# Antibody Fv design against a DUF982 domain-containing protein

The target is a DUF982 domain-containing protein from the Rhizobium/Agrobacterium group.

Target sequence: MTEIIRINLRTRWEDPVRVIAADERIDTIVGPGDALAFLVTRWRGLKGPSYKIARKSCQDALRGHVGTALSRAHFITACLDADILE

Starting Fv, numbered sequentially along each chain: VH: EVQLQQSGTVLARPGTSVKMSCKASGYTFTKYSIHWVKQRPGQGLEWIGSIYPRSGRTNYKQKFKGKAKLTAVTSASTAYMEVNSLTNEDSAVYYCTRLGPDEQSPYWGQGTLVTVSA VL: DIQMTQTTSSLSASLGDRVTIGCRASQDIFTILNWYQQKPDGAVRLLIYYSNNLQSGVPSRFSGSGSGTHFSLTISNLEQEDIGTYFCHQRVTYDITFGSGTKLEIK

The two are predicted to dock like this:
């Protein structure tokens, strides 16, 4: 039987997401851990439904509870709502 | 309560331009993008583009690049859309809206009817 | 470009009925699909966001489900005020697209 190994701390998205940070620099977000850190410490937009869903989705992806592609999609949607997606 | 009040009906000739407005109230205007949507009679909804009022940053569907111009005046809490080089195909109702999910009562404007005829 | 398909263009039902409206995406959009209602007078409101989340102020007889490419909106206990056209839309990119709409009439 093949052991299933969860790599939640090293989890990366297939494609990174480029965002416009508060200082106008372009940040490259490479996975749900990066995204969660950005959402918690550097987020300047409203913390509405899309933000809350992205934050939970990224947390769950790190815990192996949801797929990483879903966390990327949720993060992108939050960035679209905040108009910080490059 | 959130309200998006749009300017009135426009009767225009082909080849001219129209500029319509969308005045926002009931929320912080600079915190949400304003989206514009076109609906021709008896047809579905077509996304035109969006503007983020705080930065003035815009995004357009490819077919509307150069055709529509989105602007915003934050001191007046008003977004504008200008459609140039009008043809019969531009006859439609144009809506402004906050498209994304919102915990407050999100709203679409009532629409601006534009009729283009010779 | 992500195409959104609503194969049923109109639907006729009786008061109190349970109706289901479908929407299909041309590619995986996960659960990032919203449902809008357009009243006969043109007024539009958001009903459901992210496939199954009920928007504040929308009656609980509205519900949504689906993921990936297949989605549905269900209206239980149909009421006269539910007359209108229902649109799905996706938002996984800036290039937002809508379904063609399903017109709901009360017979």
């Amino acid at each position: 039987m093949t052991e299933i190994i969860r790599i939640n701390l090293r989890t990366r998205w297939e494609d990174p997401v480029r965002v416009i940070a508060a200082d106008e620099r372009i940040d490259t977000i490479v996975g749900p851990g990066d995204a969660l850190a950005f959402l918690v410490t550097r987020w300047r937009g409203l913390k509405g439904p899309s933000y809350k869903i992205a934050r939970k989705s990224c947390q769950d992806a790190l815990r192996g509870h949801v797929g990483t592609a879903l966390s990327r999609a949720h993060f992108i949607t939050a960035c679209l709502d905040a108009d910080i997606l490059e | 309560e959130v309200q998006l009040q749009q300017s009135g009906t426009v009767l225009a000739r082909p080849g001219t331009s129209v500029k319509m407005s969308c005045k926002a109230s009931g929320y912080t205007f600079t915190k949400y993008s304003i989206h514009w949507v076109k609906q021709r009679p008896g047809q579905g909804l077509e996304w035109i583009g969006s503007i983020y009022p705080r930065s003035g940053r815009t995004n357009y569907k490819q077919k509307f690049k150069g055709k529509a111009k989105l602007t915003a005046v934050t001191s007046a809490s008003t977004a504008y859309m200008e459609v140039n080089s009008l043809t019969n195909e531009d006859s439609a109702v144009y809506y402004c809206t906050r498209l994304g999910p919102d915990e407050q009562s999100p709203y679409w404007g009532q629409g601006t009817l534009v009729t283009v005829s010779a | 470009d992500i195409q959104m398909t609503q194969t049923t263009s109109s639907l006729s039902a009786s008061l109190g009925d349970r109706v289901t409206i479908g929407c299909r995406a041309s590619q995986d959009i996960f659960t990032i699909l919203n449902w809008y209602q357009q009243k006969p007078d043109g007024a539009v409101r958001l009903l459901i966001y992210y496939s199954n989340n009920l928007q504040s102020g929308v009656p609980s007889r509205f519900s949504g489900s689906g993921s990936g490419t297949h989605f549905s909106l269900t209206i239980s206990n149909l009421e006269q005020e539910d007359i209108g056209t229902y649109f799905c839309h996706q938002r996984v990119t800036y290039d937002i697209t809508f379904g063609s709409g399903t017109k709901l009439e009360i017979k």

All structures here are computer models, and every effect on binding is predicted from them rather than measured.

## Light-chain Tyr49→Gly + Tyr50→Leu + Tyr94→Ala

Predicted affinity falls sharply relative to the starting design, the first incumbent. There, light-chain Tyr49 rests on target Pro49, and light-chain Tyr50 covers target Ser50, Ile53, His74 and Thr77. Light-chain Tyr94 lies against target Leu80 and Leu85 and hydrogen-bonds to the latter's backbone. The mutant has no reliable docking position, plausibly because so much aromatic surface is lost at once.

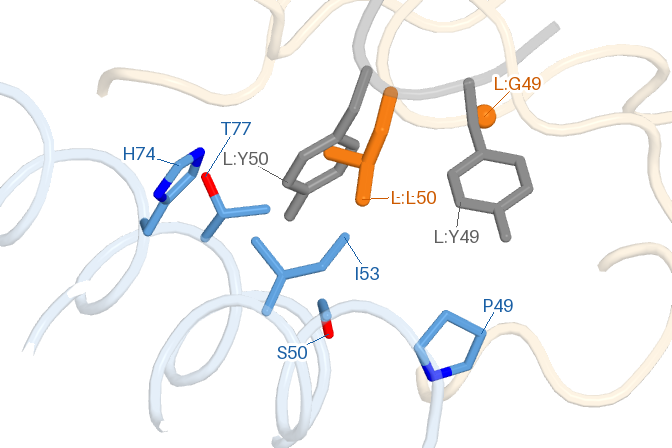
Light-chain Tyr50→Leu and Tyr49→Gly beside target Pro49, Ser50, Ile53, His74 and Thr77, with old side chains gray, new ones orange and target residues blue. The close-ups each come from a single predicted structure, whose polar contacts are dashed; the description keeps to bonds found in a majority of the models.

## Heavy-chain Arg57→Met + light-chain Phe30→Ala + Tyr94→Arg

This mutant is expected to hurt binding badly. In the incumbent, heavy-chain Arg57 forms a salt bridge with target Asp83 and hydrogen-bonds to the backbone of Asp83 and Leu85. Light-chain Phe30 sits against target Ala69, Leu70 and Ala73. The new complex is too uncertain to interpret, but methionine cannot pair with an acid, alanine covers little surface, and arginine at light-chain 94 would bring charge to the target's leucines.

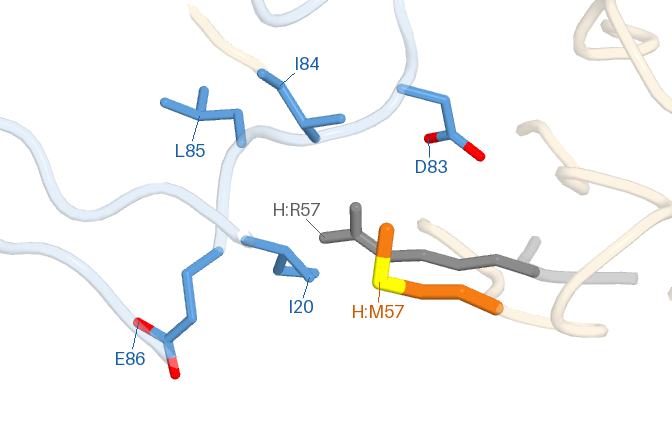
Heavy-chain Arg57→Met with target Ile20, Asp83, Ile84, Leu85 and Glu86.

## Heavy-chain Tyr52→Trp + Arg57→Thr + light-chain Arg91→Tyr

The combination is computed to be strongly unfavorable. Heavy-chain Tyr52 normally touches target Asp83, while light-chain Arg91 makes a salt bridge with target Asp81 and a backbone hydrogen bond to Thr77. Replacing both arginines removes the positive partners of these aspartates, which may be why no dependable binding mode emerges.

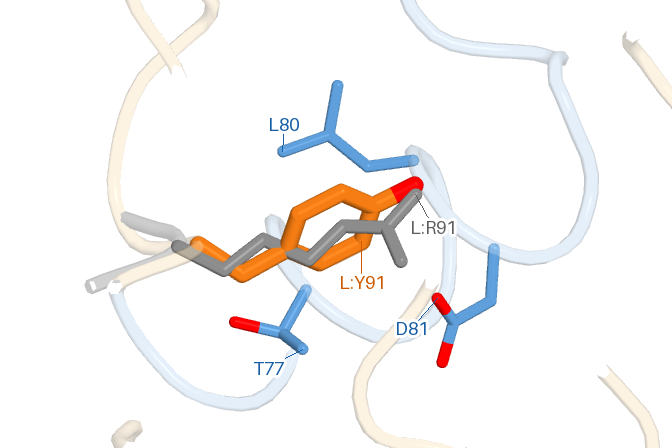
Light-chain Arg91→Tyr with target Thr77, Leu80 and Asp81.

## Light-chain Phe30→Leu + Thr31→Gln + Tyr50→Val

These changes are predicted to diminish binding greatly, and the mutant's placement is unresolved. Light-chain Thr31 only grazes target His74, whereas light-chain Phe30 and Tyr50 lie along the target helix spanning Ala69 to Thr77. Leucine and valine are hydrophobic, but they may lack the breadth of the rings they replace.

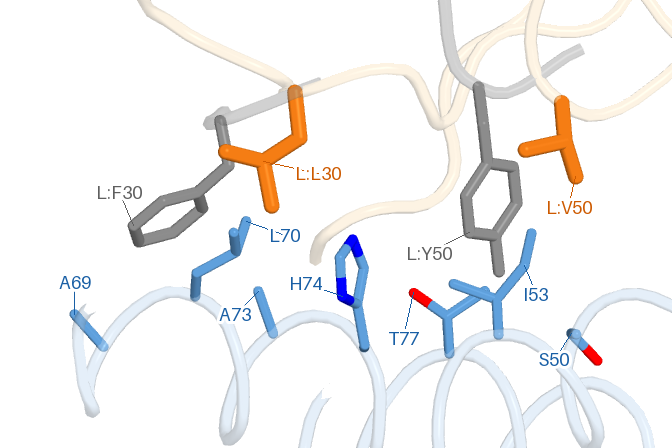
Light-chain Tyr50→Val and Phe30→Leu with target Ser50, Ile53, Ala69, Leu70, Ala73, His74 and Thr77.

## Heavy-chain Ser33→Ile + Arg57→Trp + light-chain Tyr94→Phe

Predicted affinity falls steeply, with no trustworthy model of the complex. Heavy-chain Ser33 sits at the edge of target Asp83, so isoleucine there and tryptophan in place of heavy-chain Arg57 could leave that acid in greasy surroundings. Phenylalanine at light-chain 94 keeps the ring but lacks the hydroxyl; its own effect cannot be separated here.

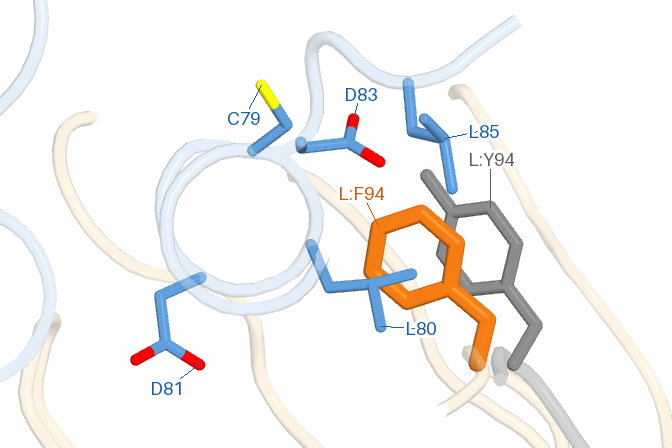
Light-chain Tyr94→Phe, laid onto the incumbent's pose, with target Cys79, Leu80, Asp81, Asp83 and Leu85.

## Light-chain Phe30→Asn + Ile32→Pro

The pair is expected to hurt severely. Light-chain Ile32 fits against target Ala73, His74 and Thr77, next to the patch under light-chain Phe30. No convincing fit is found for the mutant. Asparagine is probably too small and polar for that patch, and proline may distort CDR-L1.

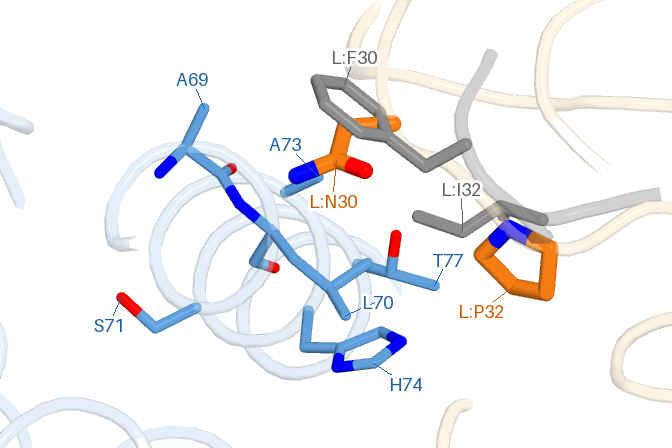
Light-chain Phe30→Asn and Ile32→Pro, overlaid on the incumbent's pose, with target Ala69, Leu70, Ser71, Ala73, His74 and Thr77.

## Heavy-chain Arg57→Phe + Gly100→Asn + light-chain Arg91→Thr

This set is computed to be highly unfavorable, and its binding geometry stays undetermined. Heavy-chain Gly100 has only marginal contact with target Asp81. The more evident loss is again that of the arginines' salt bridges to target Asp81 and Asp83, which neither phenylalanine nor threonine can supply.

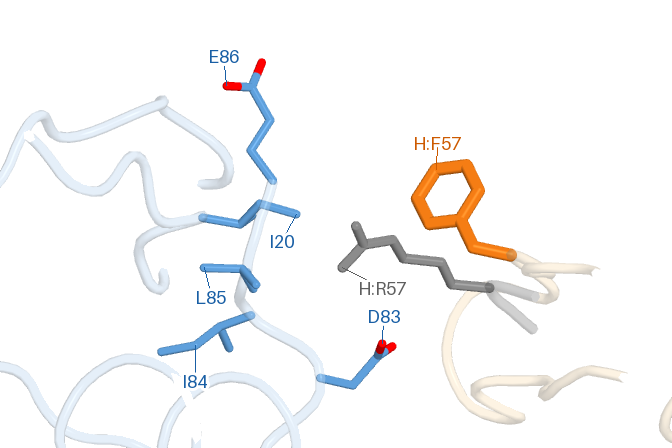
Heavy-chain Arg57→Phe, placed on the incumbent's pose, with target Ile20, Asp83, Ile84, Leu85 and Glu86.

## Heavy-chain Tyr52→Met + light-chain Arg91→His

Predicted affinity rises, and this mutant becomes the incumbent. Heavy-chain Met52 keeps the contact with target Asp83. Light-chain His91 trades the salt bridge with target Asp81 for a hydrogen bond and also leans on Leu80, suggesting that a compact polar ring can serve both neighbors. The gain comes despite heavy-chain Arg54 approaching the like-charged target Arg44, and it cannot be assigned to either change alone.

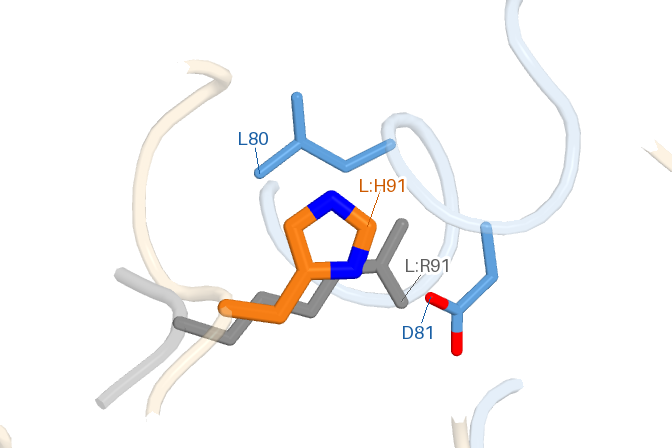
Light-chain Arg91→His with target Leu80 and Asp81.

## Heavy-chain Met52→Lys + light-chain Ile32→Tyr

A large fall in affinity is predicted, and the model cannot place the Fv with confidence. Lysine at heavy-chain 52 might seem a natural partner for target Asp83, but heavy-chain Arg57 already pairs with it. Tyrosine may also be too bulky for the space light-chain Ile32 fills against target Ala73, His74 and Thr77.

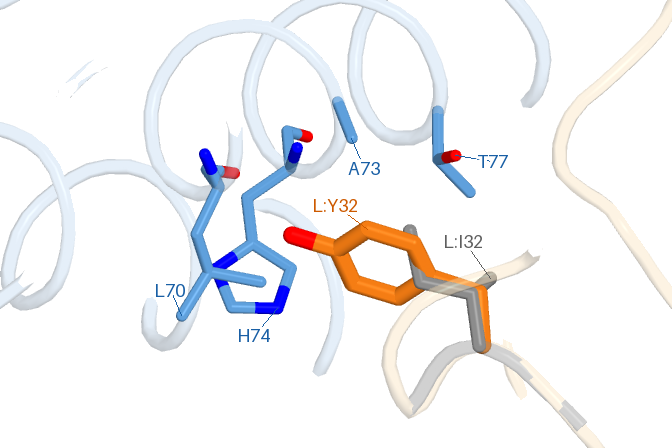
Light-chain Ile32→Tyr, superimposed on the incumbent's pose, with target Leu70, Ala73, His74 and Thr77.

## Heavy-chain Glu103→Arg + light-chain Thr93→Leu

The mutant is predicted to diminish binding markedly. Heavy-chain Glu103 forms a salt bridge with target Lys52, and light-chain Thr93 just brushes target Leu80. Reversing the charge could turn attraction into repulsion, though without a credible docked structure the leucine cannot be cleared of blame.

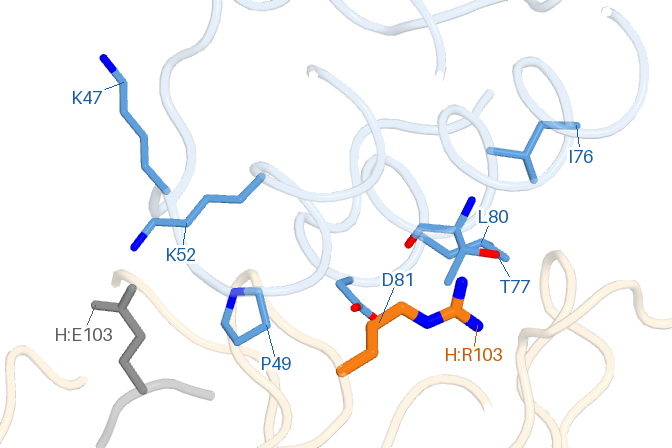
Heavy-chain Glu103→Arg, laid onto the incumbent's pose, with target Lys47, Pro49, Lys52, Ile76, Thr77, Leu80 and Asp81.

## Heavy-chain Met52→Ile + Pro101→Ser + light-chain Tyr94→Ser

Together these changes are expected to hurt a great deal, and the Fv shifts on the target. Heavy-chain Ile52 still touches target Asp83, while heavy-chain Ser101 hydrogen-bonds to target Asp81 where proline rested on Pro49. Light-chain Ser94 hardly reaches target Leu80, giving up tyrosine's packing and its hydrogen bonds to Asp83 and the Leu85 backbone.

The heavy-chain Arg57 salt bridge to target Asp83 and the light-chain His91 hydrogen bond to target Asp81 also disappear. New bonds, including one from heavy-chain Ser33 to target Asp83, apparently do not compensate.

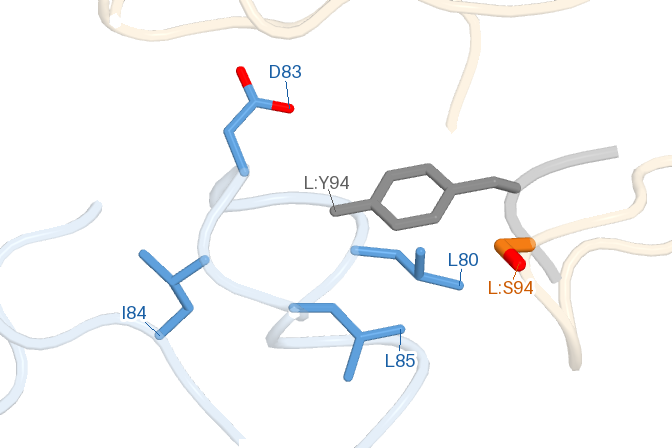
Light-chain Tyr94→Ser with target Leu80, Asp83, Ile84 and Leu85.

## Heavy-chain Met52→Asn + Gly100→Tyr + light-chain Thr31→Asn

This combination is predicted to boost binding and takes over as the incumbent. Heavy-chain Asn52 adds a hydrogen bond to target Asp83 that methionine's side chain cannot donate. Heavy-chain Tyr100 reaches target Asp81, where glycine had no lasting contact, and light-chain Asn31 turns a glancing contact with target His74 into a hydrogen bond. Heavy-chain Arg54 also no longer sits close to target Arg44. Any of these could contribute.

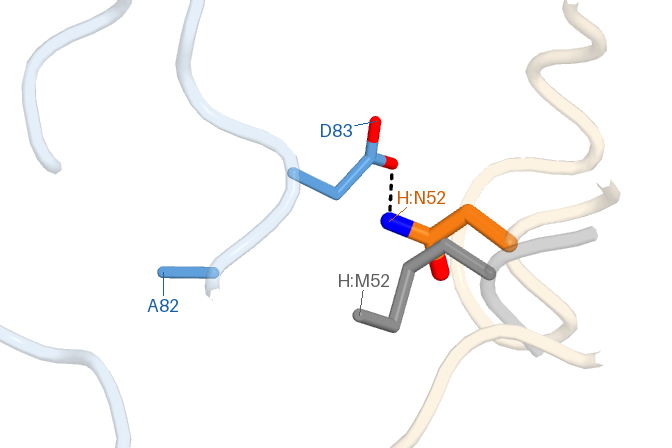
Heavy-chain Met52→Asn with target Ala82 and Asp83.

## Heavy-chain Arg57→Leu + light-chain Val92→Arg + Tyr94→Gly

The result is computed to be very unfavorable, with no well-defined complex. Leucine cannot maintain the bonds from heavy-chain Arg57 to target Asp83 and Leu85, and glycine removes the light-chain Tyr94 ring from target Leu80 and Leu85. Light-chain Val92 only skims target Ile76 and Thr77, which offer arginine no opposite charge.

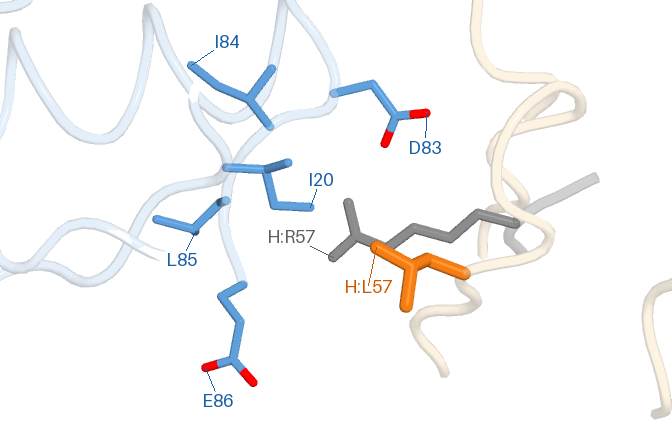
Heavy-chain Arg57→Leu with target Ile20, Asp83, Ile84, Leu85 and Glu86.

## Heavy-chain Tyr32→His + light-chain Val92→Phe + Tyr94→Phe

Predicted affinity falls. Heavy-chain His32 retains tyrosine's contact with target Leu46, light-chain Phe94 stays on target Leu80 and Leu85, and light-chain Phe92 now meets target Ala73. Heavy-chain Glu103 even regains its salt bridge with target Lys52, absent in the incumbent. The contacts do not explain the decline.

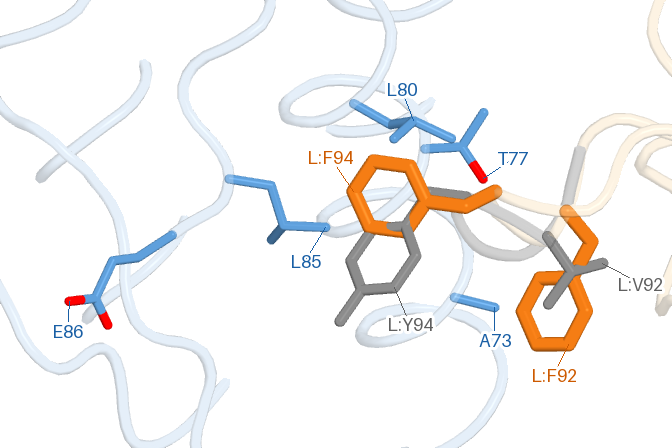
Light-chain Tyr94→Phe and Val92→Phe with target Ala73, Thr77, Leu80, Leu85 and Glu86.

## Heavy-chain Ser55→Val + light-chain Tyr94→Phe

Predicted affinity is essentially unchanged, so the incumbent stays. Heavy-chain Val55 loses serine's faint contact with target Asp83, and heavy-chain Arg57 lets go of the target Leu85 backbone. Light-chain Phe94 covers target Leu80 and Leu85 as tyrosine does. This suggests that the ring matters more than the hydroxyl, and that the previous mutant's decline owes more to its other changes.

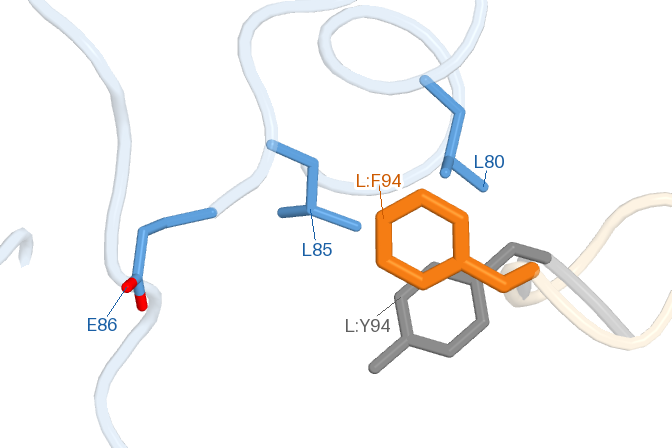
Light-chain Tyr94→Phe with target Leu80, Leu85 and Glu86.

## Light-chain Phe30→Val + Val92→Phe

The exchange is expected to hurt substantially, leaving the Fv's position in doubt. Valine probably cannot span target Ala69, Leu70 and Ala73 as light-chain Phe30 does. Although phenylalanine at light-chain 92 reaches target Ala73 in an earlier mutant, it does not appear to stand in for the missing ring.

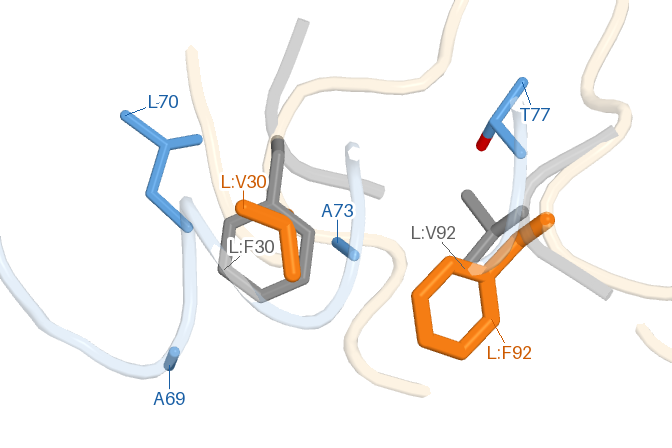
Light-chain Phe30→Val and Val92→Phe with target Ala69, Leu70, Ala73 and Thr77.

## Heavy-chain Ser55→Val + Pro101→Val + light-chain Asp95→Pro

These changes are computed to be favorable and give a new incumbent. They touch the target very little: heavy-chain Val55 grazes target Glu24 instead of Asp83, heavy-chain Val101 skims target Gly48 and Pro49, and light-chain 95 has no persistent contact before or after.

The new bonds appear nearby. Heavy-chain Arg57 gains a salt bridge with target Glu24 while releasing the Leu85 backbone. Heavy-chain Asn59 hydrogen-bonds to target Asp83, and heavy-chain Tyr100 to the backbone of target Leu46. The changes may act by adjusting loop shape, though none is tested alone.

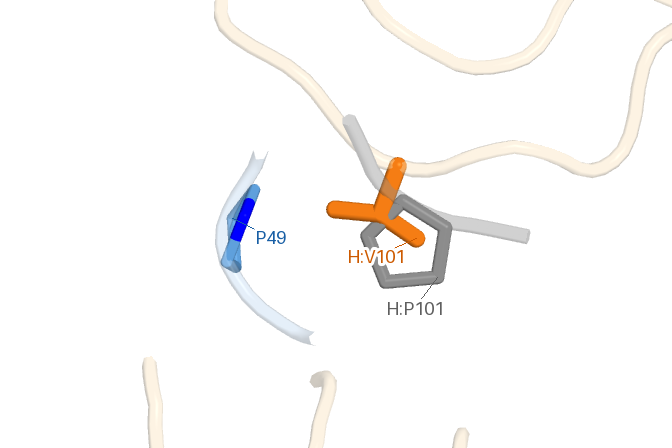
Heavy-chain Pro101→Val with target Pro49.

## Heavy-chain Arg54→Lys + Val55→Phe + light-chain Phe30→Ile

This mutant is predicted to diminish binding drastically and yields no reliable complex. Heavy-chain Arg54 has no stable target contact, and heavy-chain Val55 is only at the fringe of target Glu24. Losing the light-chain Phe30 ring from target Ala69, Leu70 and Ala73 is the likeliest cause, although a bulky heavy-chain Phe55 could also disturb CDR-H2.

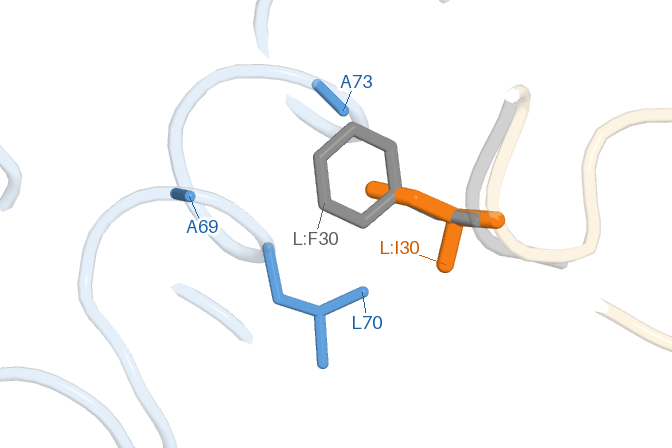
Light-chain Phe30→Ile with target Ala69, Leu70 and Ala73.

## The final design

The best design overall carries heavy-chain Tyr52→Asn + Ser55→Val + Gly100→Tyr + Pro101→Val and light-chain Thr31→Asn + Arg91→His + Asp95→Pro. Its predicted affinity is far above that of the start, and its interface is modelled with confidence.

Final Fv: VH: EVQLQQSGTVLARPGTSVKMSCKASGYTFTKYSIHWVKQRPGQGLEWIGSINPRVGRTNYKQKFKGKAKLTAVTSASTAYMEVNSLTNEDSAVYYCTRLYVDEQSPYWGQGTLVTVSA VL: DIQMTQTTSSLSASLGDRVTIGCRASQDIFNILNWYQQKPDGAVRLLIYYSNNLQSGVPSRFSGSGSGTHFSLTISNLEQEDIGTYFCHQHVTYPITFGSGTKLEIK

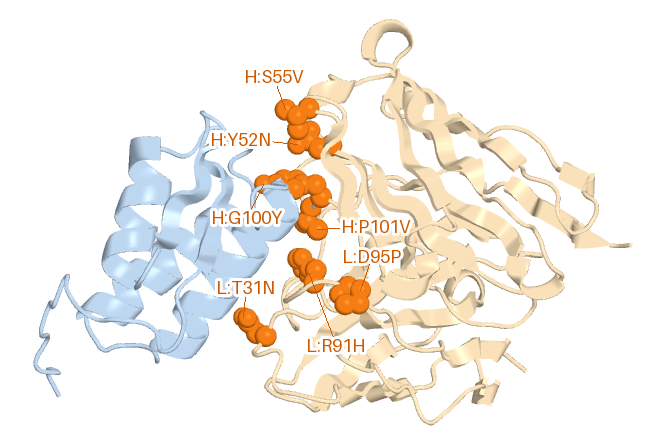
The whole final complex, with the target pale blue, the binder pale orange and side chains that differ from the start as orange spheres.

## What this target wants from a binder

Every mutant combines changes, so these preferences are inferred from patterns. Along the target's helices, the predictions favor broad, largely hydrophobic light-chain contacts: Phe30 on target Ala69, Leu70 and Ala73, Ile32 on target Ala73, His74 and Thr77, and Tyr49 and Tyr50 over target Pro49, Ser50, Ile53 and His74. Target Leu80 and Leu85 suit an aromatic ring at light-chain 94, either tyrosine or phenylalanine.

At the target's polar sites, the predictions favor hydrogen-bond donors and a well-placed positive charge. Heavy-chain Arg57 bridges target Glu24 and Asp83, with heavy-chain Asn52 and Asn59 also bonding to Asp83. Light-chain His91 bonds to target Asp81, and light-chain Asn31 to target His74. Heavy-chain Tyr100 lies against target Asp81 and bonds to the backbone of target Leu46 and Gly48, while heavy-chain Tyr32 also covers that leucine.

The changes to avoid are those that replace heavy-chain Arg57 with an uncharged residue, remove the ring at light-chain 30, 50 or 94, or put proline or tyrosine at light-chain 32. Every mutant containing one is predicted to bind far more weakly.